Researcher: The target is Regulator of ribonuclease activity B, from Gammaproteobacteria: MEYLDDPIGFNKMVVESLLADGSDPDAIYEIEHHFSSTDFDKLEKAAVAAFKLEVEVTDAEEFETDDGQIILAFDAITESKLDLDEINKQTEQMQKIADQVKVQYDGWGTEFIEIEE

The starting minibinder is: SREKTIEELLRELARAAMFGRPEEMADVAERIAEQADPSKRRALEEYAREIRRLPDDSAYRLFEILIDVLEILAQ

Here is the predicted structure of the unmutated complex.
Amino acid sequence: MEYLDDPIGFNKMVVESLLADGSDPDAIYEIEHHFSSTDFDKLEKAAVAAFKLEVEVTDAEEFETDDGQIILAFDAITESKLDLDEINKQTEQMQKIADQVKVQYDGWGTEFIEIEE
Amino acid sequence: SREKTIEELLRELARAAMFGRPEEMADVAERIAEQADPSKRRALEEYAREIRRLPDDSAYRLFEILIDVLEILAQ
């Protein structure tokens, strides 16, 4: 299941799966929010918008789709516990940025952090 | 043969910053400084020197500098 198909369902599935697999529920995770566009100027506006909210942005990358289209992408990095309410608020904020500047918000990912014993 | 306009250089600057290419970004910033109003030239040259010393994973700082340069040139 991809974020674009069911944003709320995706968030729930990922958070629950990470916790069920033993991720530390008290840790603070770096949440990588994925933005993409075929238009560099629009993607730049997304990065500027994220920056103005004091959100870290990564280097952009480009890749080619199967039909030869060039897609540009970068990540915005936030912090969160694996808490569904916090994640839903963050993905809603990121979706608003994407809508305003007309880029695609592709969802998020994070790294697994084990519970220390 | 054709010299790039300030607008073309700013697009190149933004692209270098977005893709994390500090050496390219510094080269473009130096070109911008050469064409800029003399009152802005020193600040732009100082940014170009800082950019050139940044490591490859400096996306946030490169983006901060991009925004500062855009603001300097808009004044």
């Amino acid at each position: 299941m991809e974020y674009l198909d069911d944003p709320i369902g995706f968030n729930k599935m990922v958070v629950e799966s990470l916790l069920a697999d033993g991720s530390d529920p008290d840790a603070i995770y770096e949440i990588e929010h994925h933005f993409s566009s075929t238009d560099f100027d629009k993607l730049e506006k997304a990065a500027v918008a994220a920056f103005k909210l004091e959100v870290e942005v990564t280097d952009a990358e480009e890749f080619e789709t199967d039909d030869g289209q060039i897609i540009l992408a970068f990540d915005a990095i936030t912090e969160s516990k694996l808490d569904l309410d916090e994640i839903n608020k963050q993905t809603e904020q990121m979706q608003k940025i994407a809508d305003q500047v007309k880029v695609q918000y592709d969802g998020w990912g994070t790294e697994f952090i084990e519970i220390e014993e | 043969s054709r010299e790039k306009t300030i607008e073309e250089l700013l697009r190149e600057l933004a692209r270098a910053a977005m893709f994390g290419r500090p050496e390219e970004m510094a080269d473009v910033a130096e070109r911008i400084a050469e064409q800029a109003d003399p009152s802005k030239r020193r600040a732009l040259e100082e940014y170009a020197r800082e950019i050139r010393r940044l490591p490859d994973d400096s996306a946030y700082r490169l983006f901060e500098i991009l925004i500062d340069v855009l603001e300097i040139l808009a004044q």

Modeller: All structures and binding outcomes here are computed predictions, not experimental measurements.

Researcher: The first round is E64Q, where binder Glu64 rests against target Phe51. Does it give the target a stronger partner than the start?

Modeller: No, an equivalent one is predicted, so the start remains the working design. Gln64 still meets Phe51, suggesting that this contact needs no negative charge.

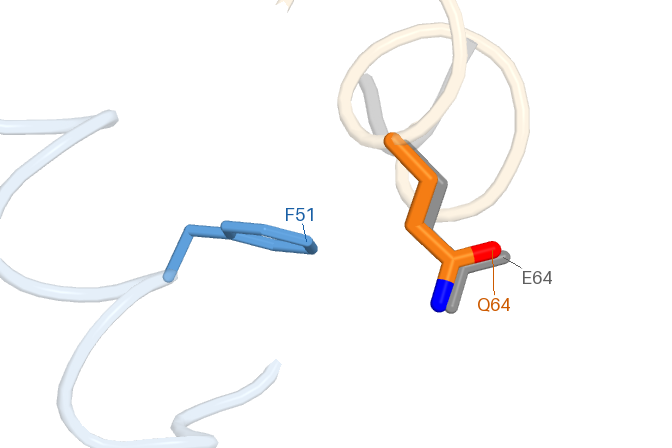
E64Q beside target Phe51, with the old side chain gray, the new one orange and the target blue. Here and below, any dashes link polar atoms that lie close in one sampled model; the text goes by what most predictions agree on, which may be fewer bonds.

Researcher: Binder Tyr60 touches target Phe51 and Glu56. Does Y60K raise, lower or preserve binding?

Modeller: It raises predicted binding and is carried forward. Lys60 keeps Phe51 but leaves Glu56. Binder Ala14 gains target Glu44, while binder Met18 loses target Ala47. A positive charge may suit this acidic target, though no new salt bridge appears.

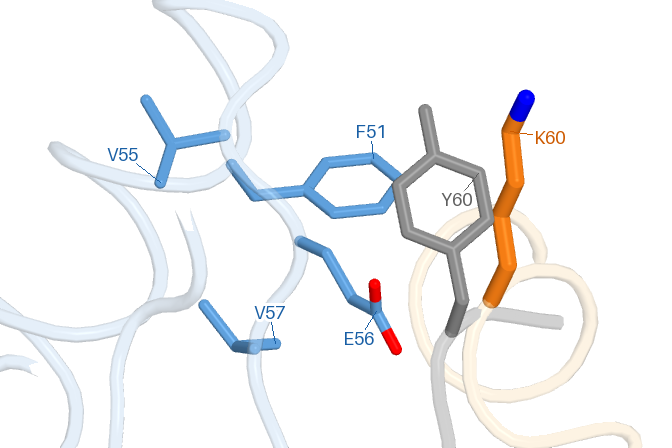
Y60K with target Phe51, Val55, Glu56 and Val57.

Researcher: Binder Phe19 lies against target Phe40, Ala60 and Glu61. Is the binder worse after F19E?

Modeller: Yes, it is predicted to bind far worse, so Phe19 stays. The variant cannot be placed reliably. Glutamate probably sacrifices nonpolar contact while bringing negative charge to an acidic strand.

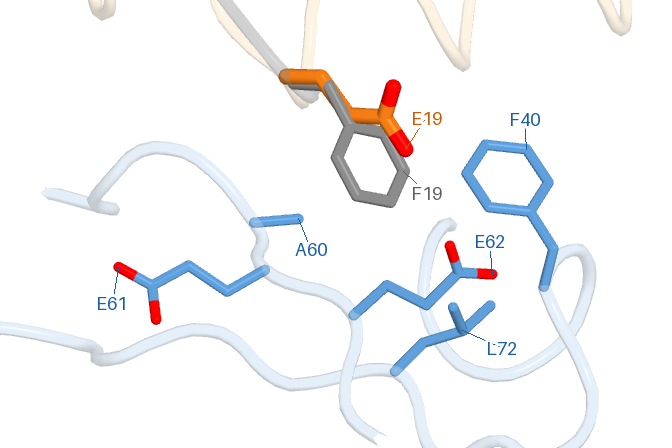
F19E laid onto the earlier pose, near target Phe40, Ala60 and Glu61.

Researcher: Binder Phe63, in helix 4, contacts target Ala47, Val48, Phe51 and Val57. What is your verdict on F63M?

Modeller: Favourable; modelled binding goes up, and the edit is kept. Met63 retains all but Val57. Binder Met18 regains target Ala47, and binder Ile67 reaches target Lys52. A flexible, still hydrophobic side chain may let the helices settle together.

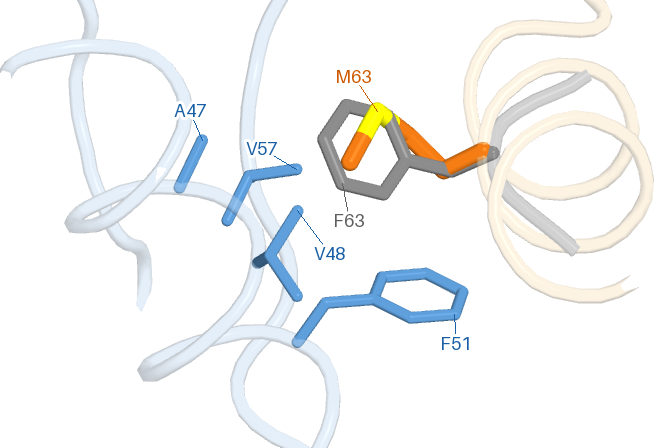
F63M with target Ala47, Val48, Phe51 and Val57.

Researcher: Back at binder Glu64, against target Phe51, does E64H favour or disfavour binding?

Modeller: It disfavours predicted binding and is dropped. His64 also touches Phe51, so the contacts don't explain the decline.

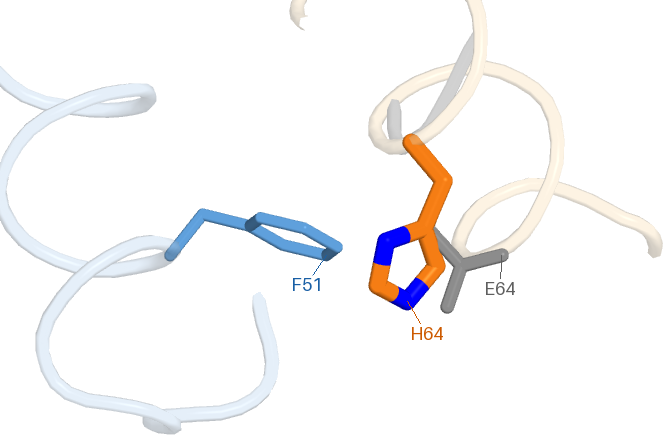
E64H beside target Phe51.

Researcher: Binder Phe19 now meets target Phe40, Ala60, Glu61 and Glu62. Does F19L make a stronger partner than the working design?

Modeller: No, a far weaker one is predicted, and Phe19 remains. Leu19 keeps only Ala60, suggesting that hydrophobicity is insufficient without the ring's breadth.

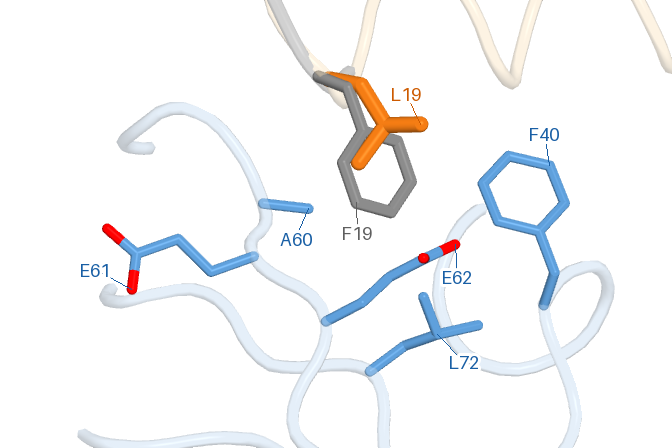
F19L with target Phe40, Ala60, Glu61 and Glu62.

Researcher: Binder Ala14 touches target Phe40 and Glu44, and binder Ile67 touches target Phe51 and Lys52. Does A14M/I67E raise, lower or preserve binding?

Modeller: It sharply lowers predicted binding, so neither edit is kept. No dependable complex emerges. Methionine might crowd a tight space, or glutamate might spoil a nonpolar contact; this round cannot separate them.

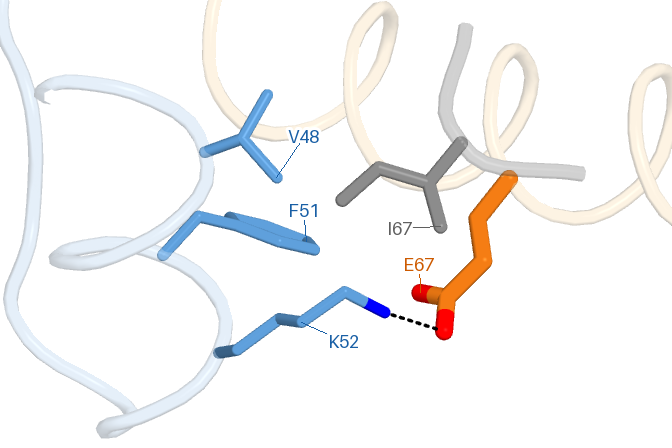
I67E with target Val48, Phe51 and Lys52.

Researcher: Binder Met18 nestles among target Phe40, Leu43, Glu44, Ala47 and Ala60, with a backbone-to-backbone hydrogen bond to that Ala60. Binder Leu66 just grazes Glu44. Is the binder worse after M18S/L66I?

Modeller: Yes, much worse in the prediction, and both edits are discarded. Its placement becomes uncertain. Small, polar serine may leave the pocket empty, though L66I could contribute.

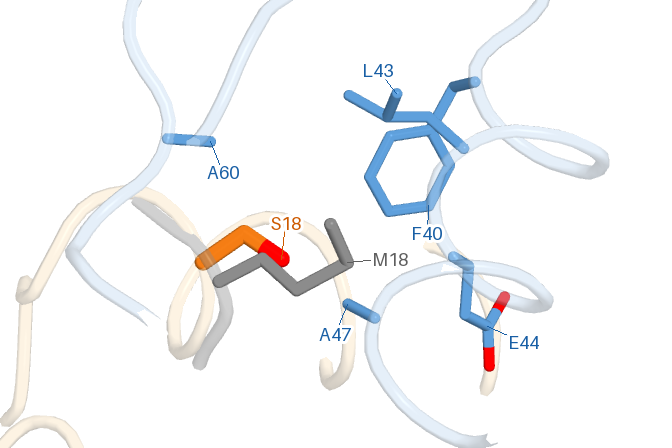
M18S laid onto the earlier pose, among target Phe40, Leu43, Glu44, Ala47 and Ala60.

Researcher: What verdict would you give M18Y alone, in that same pocket?

Modeller: Unfavourable; computed binding falls steeply, so Met18 stays. There is no trustworthy arrangement to inspect, but a rigid ring with a hydroxyl may fit poorly where methionine can bend.

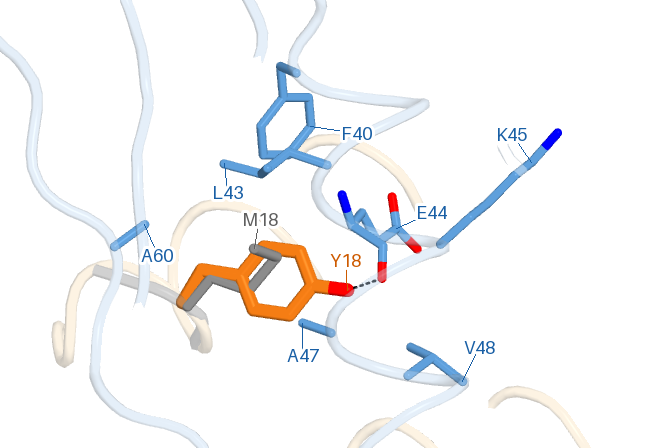
M18Y among target Phe40, Leu43, Glu44, Ala47 and Ala60.

Researcher: Binder Arg11, in helix 1, forms a salt bridge with target Asp41, and binder Gly20, in a loop, brushes target Asp59. Does R11S/G20S favour or disfavour binding?

Modeller: It favours predicted binding, and both edits enter the working design. Ser11 hydrogen-bonds to Asp41, and Ser20 to Asp59. Short hydroxyl donors plausibly suit these carboxylates, but neither edit can be credited alone.

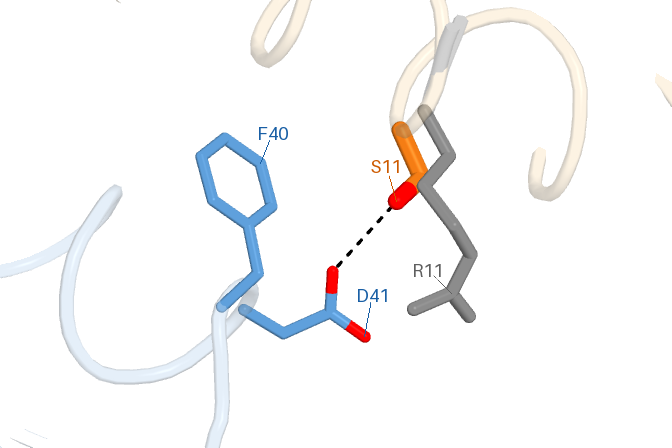
R11S with target Phe40 and Asp41.

Researcher: Binder Phe19 still spans target Phe40, Ala60, Glu61 and Glu62. Does F19M give the target a stronger partner?

Modeller: No, a much weaker one is expected, so it is set aside. Met19 holds Ala60 and Glu62 but loses the others, and binder Ala14 also loses Phe40. Like leucine, methionine seems unable to replace the flat aromatic surface.

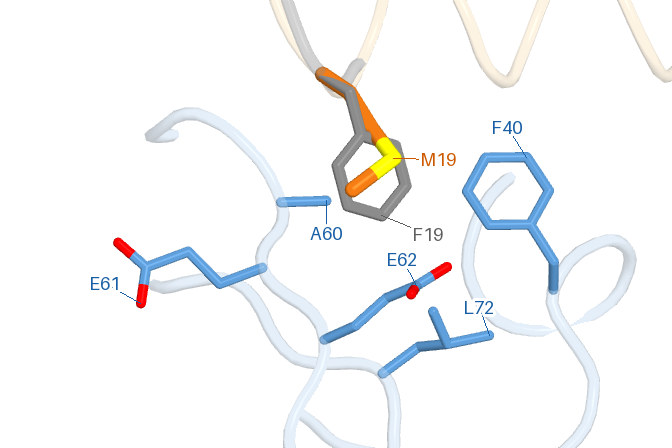
F19M with target Phe40, Ala60, Glu61 and Glu62.

Researcher: Binder Ile67 now sits against target Val48, Phe51 and Lys52. Does I67Y raise, lower or preserve binding?

Modeller: It greatly lowers modelled binding, and Ile67 stays. Tyr67 loses Val48, binder Lys60 loses target Phe51, and binder Met63 loses target Ala47. The larger ring may push helix 4 out of position.

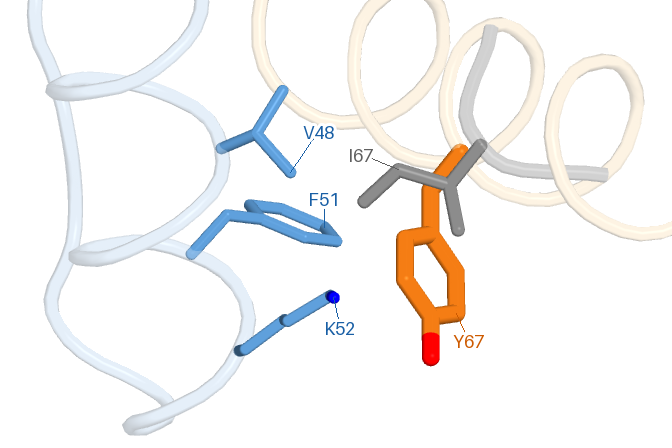
I67Y with target Val48, Phe51 and Lys52.

Researcher: Binder Ala14 adjoins target Phe40 and Glu44, which also line the pocket around binder Met18. Is the binder worse after A14S/M18F?

Modeller: Yes, far worse by prediction, so neither edit carries forward. The binding geometry is unresolved. Added polarity at binder position 14 or bulk at 18 could be responsible.

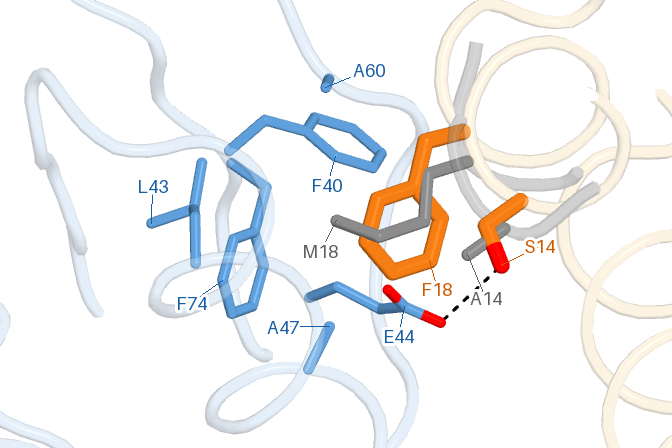
A14S/M18F with target Phe40, Leu43, Glu44 and Phe74.

Researcher: And your verdict on M18F alone, replacing the methionine in that pocket?

Modeller: Unfavourable; predicted binding drops heavily, and Met18 remains. Again no reliable placement emerges, so M18F is damaging even without A14S. As with tyrosine, the pocket seems ill-suited to a ring.

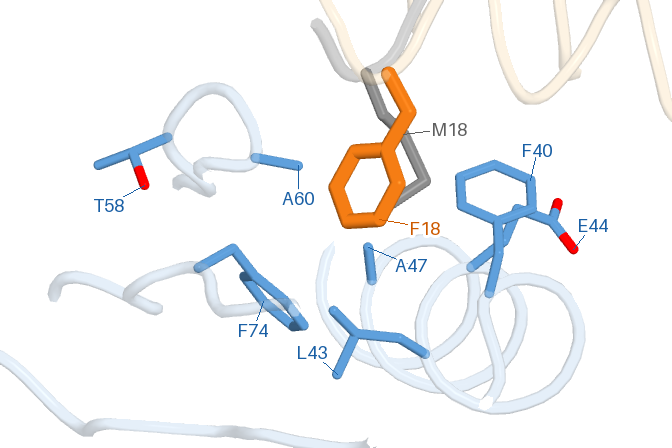
M18F among target Phe40, Leu43, Ala47, Ala60 and Phe74.

Researcher: M18R/F19Y changes both the pocket methionine and the binder ring spanning target Phe40 and Ala60 through Glu62. Does it favour or disfavour binding?

Modeller: It strongly disfavours computed binding, and both edits are dropped. The complex is too uncertain to assign contacts. Burying arginine's charge is probably costly, while the effect of tyrosine alone is unknown.

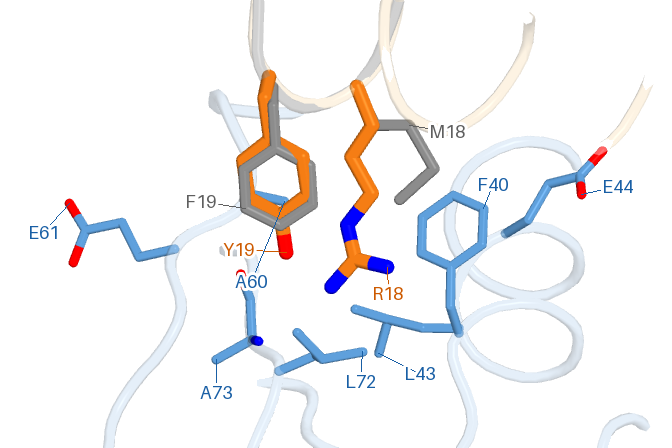
M18R/F19Y laid onto the earlier pose, near target Phe40, Leu43, Ala60 and Glu61.

Researcher: Binder Ile51, in helix 3, has no consistent contact with the target. Does I51L make a stronger partner?

Modeller: No, an equivalent one is predicted, and the working design stands. Leu51 makes no lasting contact either, which probably explains why this conservative edit matters little.

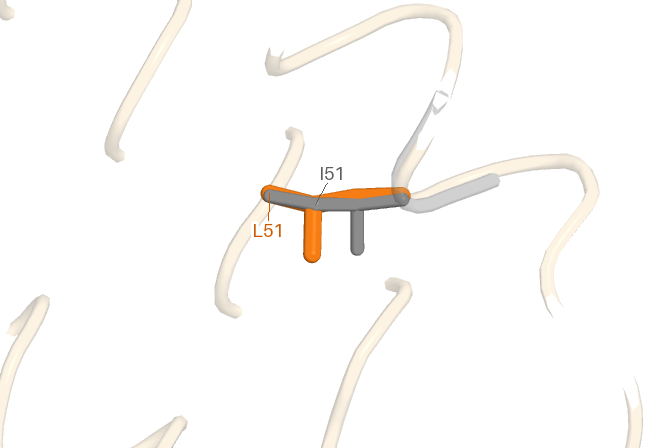
I51L, with no target residue close enough to draw.

Researcher: Which design ranks best overall?

Modeller: The one carrying R11S/G20S/Y60K/F63M, with a confidently modelled interface and far better predicted binding than the start: SREKTIEELLSELARAAMFSRPEEMADVAERIAEQADPSKRRALEEYAREIRRLPDDSAKRLMEILIDVLEILAQ

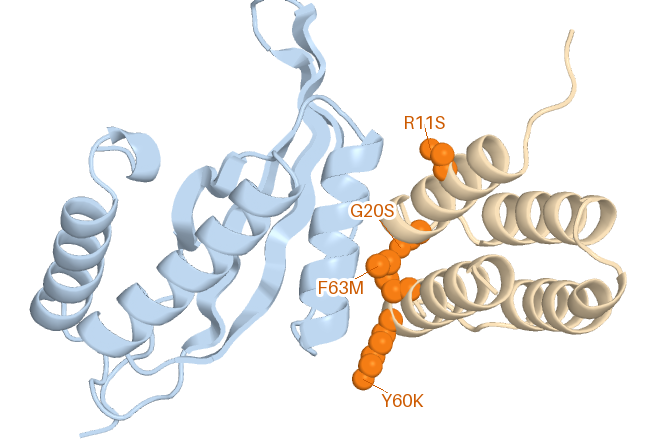
The final complex, with the target pale blue, the binder pale orange and side chains that differ from the start as orange spheres.

Researcher: What does this target want from a binder?

Modeller: The predictions favour two hydrophobic anchors on binder helix 1. Flexible Met18 fills the pocket formed by target Phe40, Leu43, Glu44, Ala47 and Ala60, while aromatic Phe19 covers target Phe40 and Ala60 through Glu62. Small binder Ala14 sits alongside. At the edges, binder Ser11 and Ser20 are favoured as a pair, hydrogen-bonding to target Asp41 and Asp59.

Binder helix 4 gathers around target Phe51. There the predictions prefer lysine to tyrosine at 60, methionine to phenylalanine at 63, and isoleucine to tyrosine at 67. Position 64 accepts glutamate or glutamine but fares worse with histidine.

They argue against rings at those helix 4 positions and at binder position 18, and against exchanging the ring at 19 for an acidic or aliphatic side chain. Serine or arginine at 18 and glutamate at 67 also look risky, though that evidence comes only from paired edits.